Designing a minibinder against a bacterial SRPBCC family protein

The surface covered by the binder on this target, a bacterial SRPBCC family protein, ran from leucine-rich strands and loops along a helix whose hydrophobic side chains gave way to arginines and a histidine.

Target sequence: MLVTVTTELPCTVELAGDVVRSSRLLVHVYWPLLVFRPVDPPELPVTWRVEDYLVTMRLLGLVPLGRQTISISFPTTTPDRLLLRDNGSGQLLRRWDHLITIEPGSRPGRTRYTDRIDVEAGRFTVVAWAFAHMLYRWRQRRWRHLAARDFAPISAPRRDGPTGTGTSPTGRT

Starting two-helix binder: QEFSDAQLELIFEVFFALFAAFWRLEKEDHERRKERRAKDDDDDDDDDEEIDLEFATMKYVYKVAADILRARREAERERQ

The predicted pose of the binder on its target:
Amino acid sequence: MLVTVTTELPCTVELAGDVVRSSRLLVHVYWPLLVFRPVDPPELPVTWRVEDYLVTMRLLGLVPLGRQTISISFPTTTPDRLLLRDNGSGQLLRRWDHLITIEPGSRPGRTRYTDRIDVEAGRFTVVAWAFAHMLYRWRQRRWRHLAARDFAPISAPRRDGPTGTGTSPTGRT
Amino acid sequence: QEFSDAQLELIFEVFFALFAAFWRLEKEDHERRKERRAKDDDDDDDDDEEIDLEFATMKYVYKVAADILRARREAERERQ
């Protein structure tokens, strides 16, 4: 069953396209409805790669939903239309095929953001579809709030300003 | 790891309850915005109010889920 939800973000297409590749963004915009824990690899990458990521999910951090595979790809697009796909699947949600579309909004500095989800959960598909419809409206509300704040809540913590030299990849955190 | 029928029913009962909760809150927010426009009182406060509604929505949704989980535990104890 298909869910399609669209909103306009108060940010540039370029910024939205950069941030959508952040694993911190995914974790933040689903929170707290879906809480993720990485299984394999044991930590999510800072920036999504074309890979499969095995996670567990909890609904509101309370109800275990089992294992889910996040399957990232970047479909080829035009210069003014960015796509990111998570062809998700798992024990409970047999199909959760998610396509994000990012394109120019109504004016410069605005972005049109679309979530498209194809959901299958066997005999529970209609209920999962209804929940997805509300989940992605929630997720888009969180996107709008992030964009209005230049994504400050998910920006990497600044290494406090005066140091400037903590670029070593083997440096202690 | 497979889910039992009882586990699946609990999970999707919670999904439906959350959908119904969100739908109710979205409907209330829509009516509130409609009343504000009728008063010609539409200004910059919409962003701050939307953040406050987000926080209130999470508190309500957690309560709905917690009440279902509690009721299921009580019903399970009574069957044993």

All structures and binding outcomes here were predictions, with no experimental measurements behind them. Each variant was made from the best design so far, called the parent sequence, and its substitutions were carried forward only where stated.

1. The binder received tyrosine in place of Leu18 and aspartate in place of Glu26, both in its first helix. Leu18 had touched target Leu59, Leu60 and Phe131, while Glu26 had formed a salt bridge with target Arg141. Set against the parent sequence, the variant showed far inferior predicted binding. No reliable complex emerged, so crowding by tyrosine could not be distinguished from the shorter reach of aspartate.

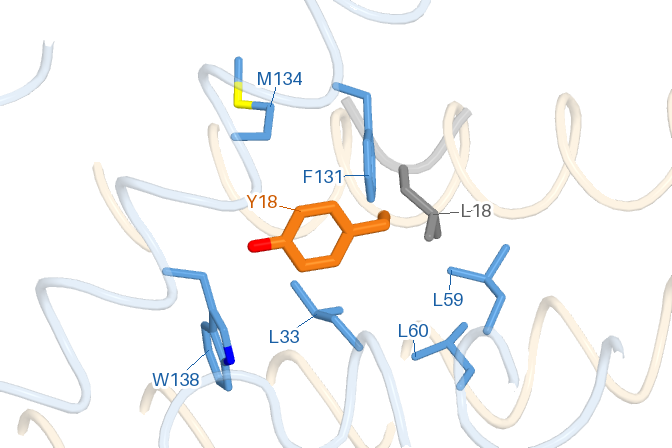
Tyrosine (orange) in place of Leu18 (gray), with target residues including Leu59, Leu60 and Phe131 in blue. These views use one predicted model apiece and draw its polar contacts as dashes; the text goes by what most predictions agree on, which may be fewer bonds.

2. Methionine went in place of Phe12, and aspartate in place of second-helix Glu54. On the target, Phe12 had contacted Leu92, Ala121, Phe124, Val127 and Ala128, and Glu54 had met Trp138, Arg142 and His145. The modelled interaction roughly matched that of the parent sequence. Methionine kept target Phe124 and Val127, and aspartate paired with target Arg141, suggesting that similar chemistry sufficed.

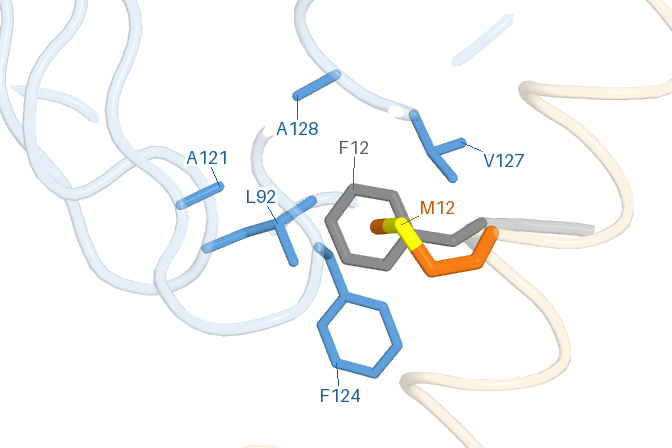
Methionine in place of Phe12, with target Leu92, Phe124 and Val127.

3. Tyrosine was put in place of both Phe12, which had lain against the target patch around Phe124, and Phe19, which had touched target Ala130 and Met134. Applied to the parent sequence, the pair strongly disfavored predicted binding. The binder could not be placed with confidence. Burying a hydroxyl without a partner may have been costly at either site.

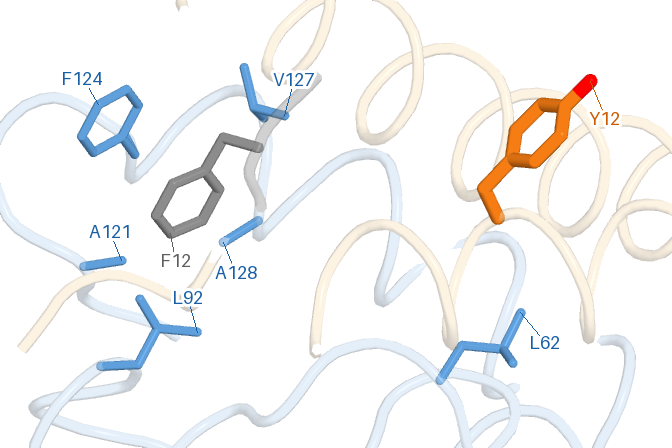
Tyrosine in place of Phe12, overlaid on the parent's pose, with target Leu92, Phe124 and Val127.

4. This variant had leucine in place of Glu54, which had rested on target Trp138, paired with Arg142 and hydrogen-bonded to His145. In predicted standing, it about matched the parent sequence. Leucine lay against target Trp138 and Arg141, so nonpolar contact may have compensated for the lost polar bonds.

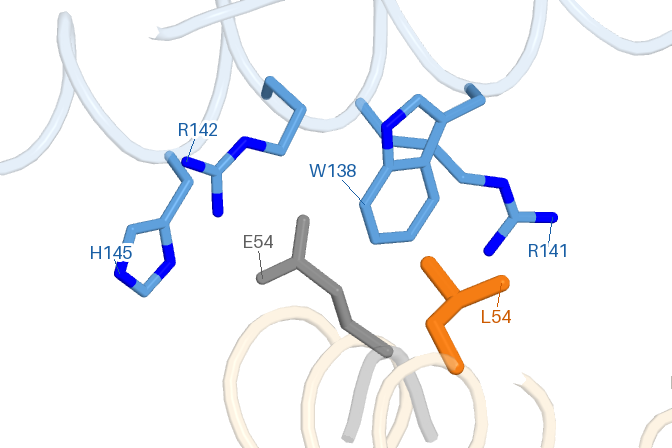
Leucine in place of Glu54, with target Trp138, Arg141, Arg142 and His145.

5. Aspartate alone was tried in place of Glu54, shortening the acid that had reached target Trp138, Arg142 and His145. Compared with the parent sequence, computed binding was essentially indistinguishable. Aspartate stayed against Trp138 and moved the salt bridge to Arg141; the neighboring arginines apparently offered alternative partners.

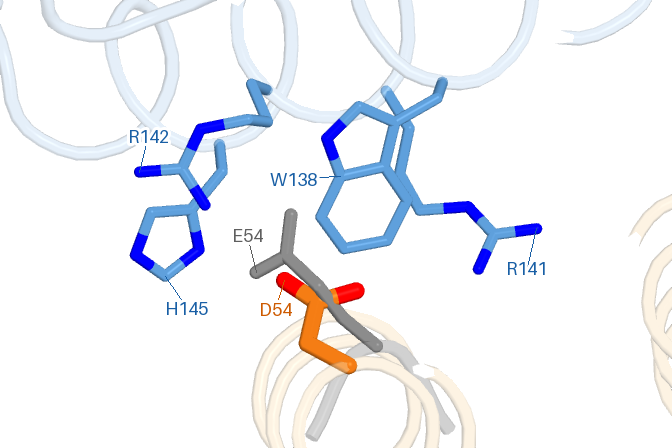
Aspartate in place of Glu54, with target Trp138, Arg141, Arg142 and His145.

6. Tyrosine went in place of both Phe3, in the binder's opening loop, and Phe15, in its first helix. Phe3 had touched target Leu65, Gly66, Gln91 and Leu92, and Phe15 target Leu59, Leu65 and Phe131. Carrying both, the binder formed a predicted interaction about as strong as the parent's. Tyr3 and Tyr15 hydrogen-bonded to the target backbone at Leu65 and Val127 respectively, which probably offset the cost of taking their hydroxyls out of water.

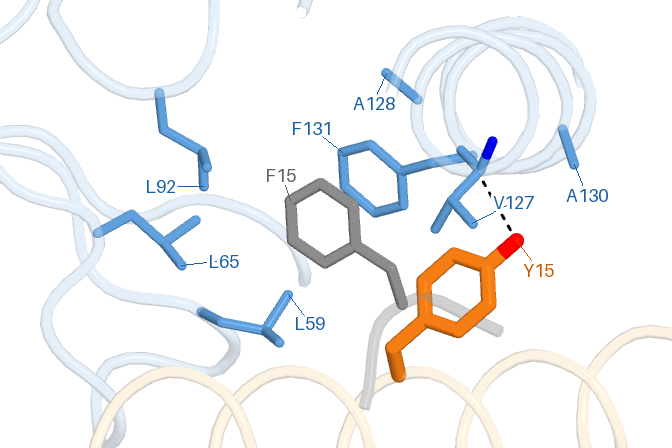
Tyrosine in place of Phe15, with target Leu65, Val127 and Phe131.

7. The binder took phenylalanine in place of Leu18 and methionine in place of Phe22, a helical turn away. Leu18 had contacted target Leu59, Leu60 and Phe131, and Phe22 target Leu33, Met134 and Trp138. Together the substitutions disfavored modelled binding. Phe18 met Leu33, Phe131 and Met134 but left Leu59 and Leu60, while Met22 kept only Met134. Poorer coverage at either position could have been responsible.

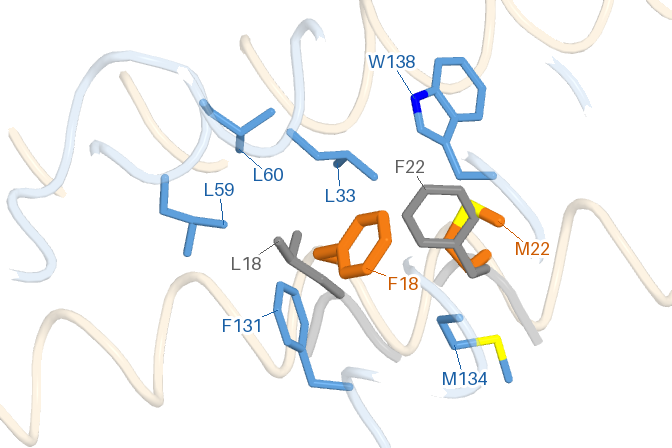
Phenylalanine in place of Leu18 and methionine in place of Phe22, with target Leu33, Phe131, Met134 and Trp138.

8. Isoleucine was put in place of Trp23, a first-helix residue that had touched only target Met134. The variant far outperformed the parent sequence in predicted binding and became the new parent. Ile23 made no lasting target contact, but binder Leu10 and Val14 gained target Val63, and binder Phe15 gained Val127. Removing a bulky ring may have let the helix settle, although the same shifts had brought no benefit in variant 4, so the contacts alone did not explain the gain.

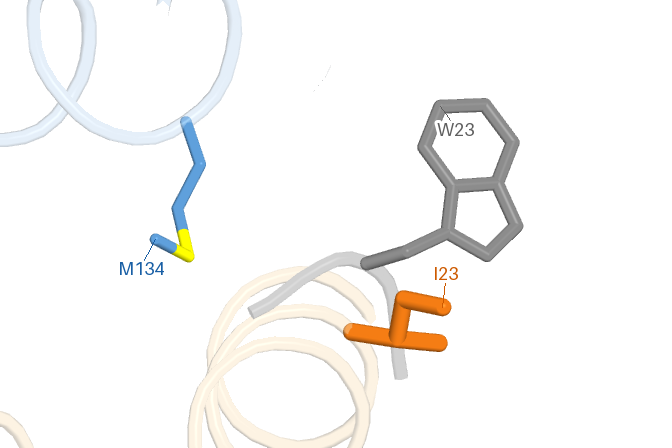
Isoleucine in place of Trp23, with target Met134.

9. Glutamine went in place of Phe22, which now lay against target Met134, Arg137 and Trp138. Set against the new parent sequence, the variant had inferior predicted binding. Glutamine still touched Met134 and Trp138 and hydrogen-bonded to the Met134 backbone, but that bond apparently did not repay the loss of a broad nonpolar ring.

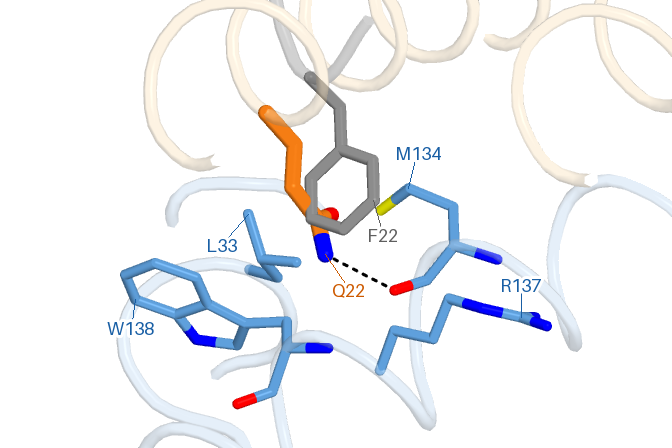
Glutamine in place of Phe22, with target Met134, Arg137 and Trp138.

10. This variant had asparagine in place of Gln1, which had lacked a steady partner, and methionine in place of Phe15, which had touched target Val127, Ala130, Phe131 and Met134. Its computed interaction was weaker than that of the parent sequence. Asn1 grazed target Gln91, and Met15 met target Leu65 and Phe131. Reduced coverage of the target helix was a plausible cause, though neither substitution was tested alone.

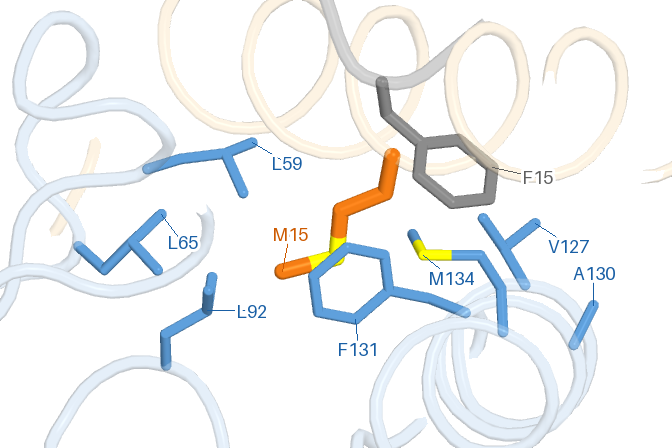
Methionine in place of Phe15, with target Leu65, Val127, Phe131 and Met134.

11. Tyrosine in place of Phe22 added a hydroxyl to the ring that had contacted target Met134, Arg137 and Trp138. Applied to the parent sequence, it strongly disfavored predicted binding. Tyr22 lost Trp138, and binder Leu10, Val14 and Phe15 also lost contacts, suggesting that accommodating the hydroxyl displaced the helix.

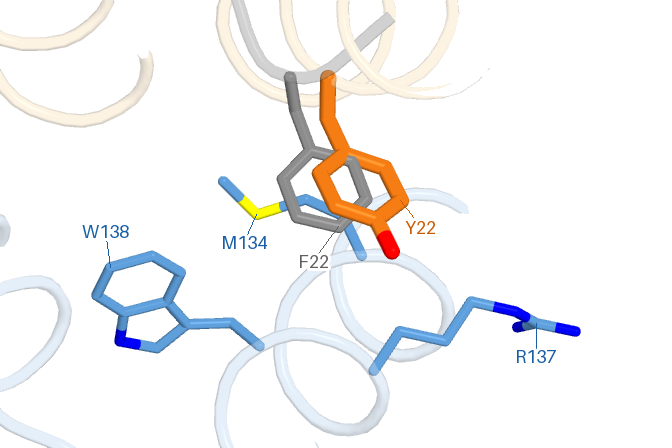
Tyrosine in place of Phe22, with target Met134, Arg137 and Trp138.

12. Proline was put in place of Val14, which had touched target Leu59 and Val63 from within the first helix. In the predictions, the variant fell far below the parent sequence. No dependable bound arrangement was found. Proline lacks the amide hydrogen needed for helical hydrogen bonding and probably distorted the helix.

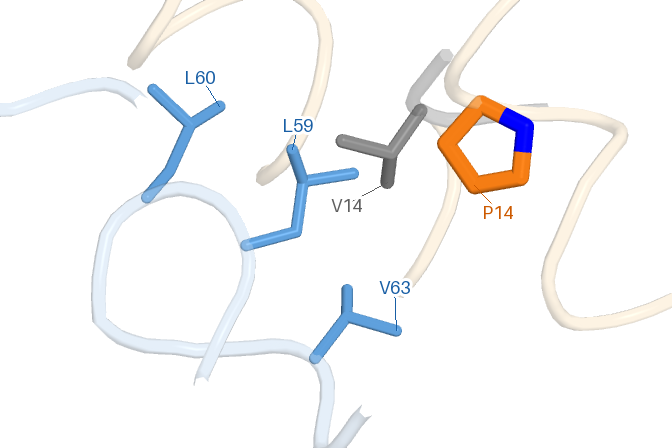
Proline in place of Val14, with target Leu59, Leu60 and Val63.

13. The binder received methionine in place of Leu18, which now touched target Leu33 and Met134, and arginine in place of Glu76, a second-helix residue without steady target contact. Its predicted binding was superior to that of the parent sequence, and both substitutions were carried forward. Met18 kept those partners and added target Leu59 and Leu60, while binder Tyr62 gained target Pro32 and Leu60, hydrogen-bonding to the latter's backbone. Flexible methionine may have fitted this patch better. Arg76 found no stable partner, but an indirect contribution could not be excluded.

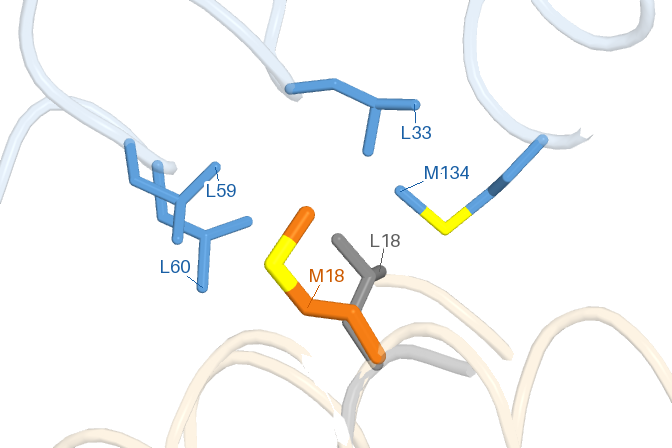
Methionine in place of Leu18, with target Leu33, Leu59, Leu60 and Met134.

14. Tyrosine went in place of Phe3, and proline in place of Met18. Phe3 had contacted target Leu65, Gln91 and Leu92, and Met18 target Leu33, Leu59, Leu60 and Met134. Carrying this pair, the binder was expected to interact far more weakly than the parent sequence. Its placement was uncertain. Helix disruption by proline seemed the likelier cause, since Tyr3 had been tolerated in variant 6.

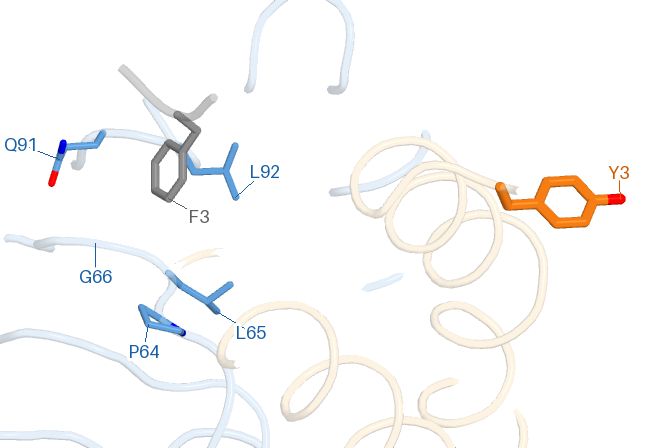
Tyrosine in place of Phe3, overlaid on the parent's pose, with target Leu65, Gln91 and Leu92.

15. Threonine was tried in place of Val14, which had rested against target Leu59 and Val63. Applied to the parent sequence, it strongly disfavored computed binding. Threonine touched the same residues, although binder Tyr62 lost its hydrogen bond to target Leu60. Because threonine resembles valine in shape, the likely penalty was a hydroxyl in nonpolar surroundings.

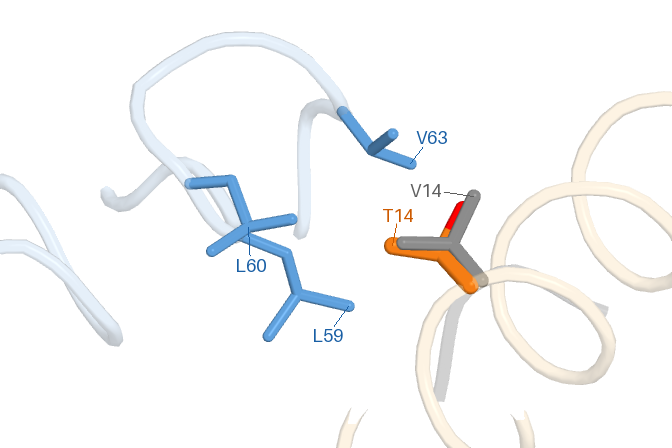
Threonine in place of Val14, with target Leu59, Leu60 and Val63.

The best design was variant 13, with isoleucine in place of Trp23, methionine in place of Leu18 and arginine in place of Glu76. Its interface was confidently modelled, and its predicted binding was far better than that of the starting binder.

Final sequence: QEFSDAQLELIFEVFFAMFAAFIRLEKEDHERRKERRAKDDDDDDDDDEEIDLEFATMKYVYKVAADILRARREARRERQ

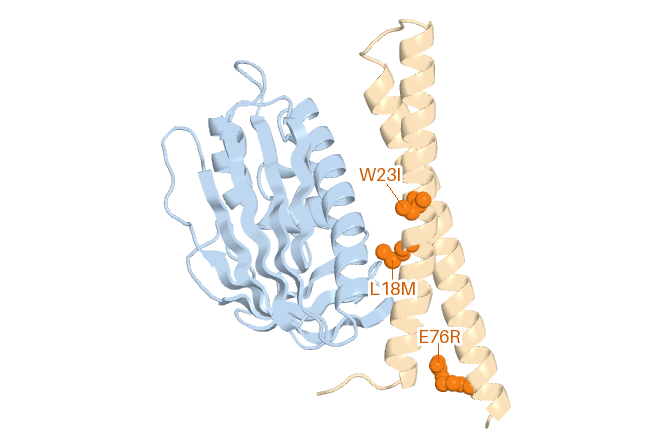
The whole final complex, with the target pale blue, the binder pale orange and the side chains that differ from the start as orange spheres.

Overall, the predictions favored an unbroken first helix with a hydrophobic face. That meant nonpolar valine at binder position 14 against target Leu59 and Val63, probably an aromatic ring at 15 near Phe131 and a flexible hydrophobic chain at 18, and phenylalanine at 22 against Met134 and Trp138. Isoleucine was much preferred to tryptophan at 23. From the second helix, binder Met58, Val61 and Tyr62 covered the target loops around Pro32 and Leu60.

Binder acids at 26, 29, 50 and 54 faced the basic patch around target Arg141, although position 54 also accepted leucine or aspartate. The predictions argued against proline within the first helix, polar groups at 14 or 22, and tyrosines at 12 and 19 together, while tolerating hydroxyls at 3 and 15, where they found backbone partners on the target.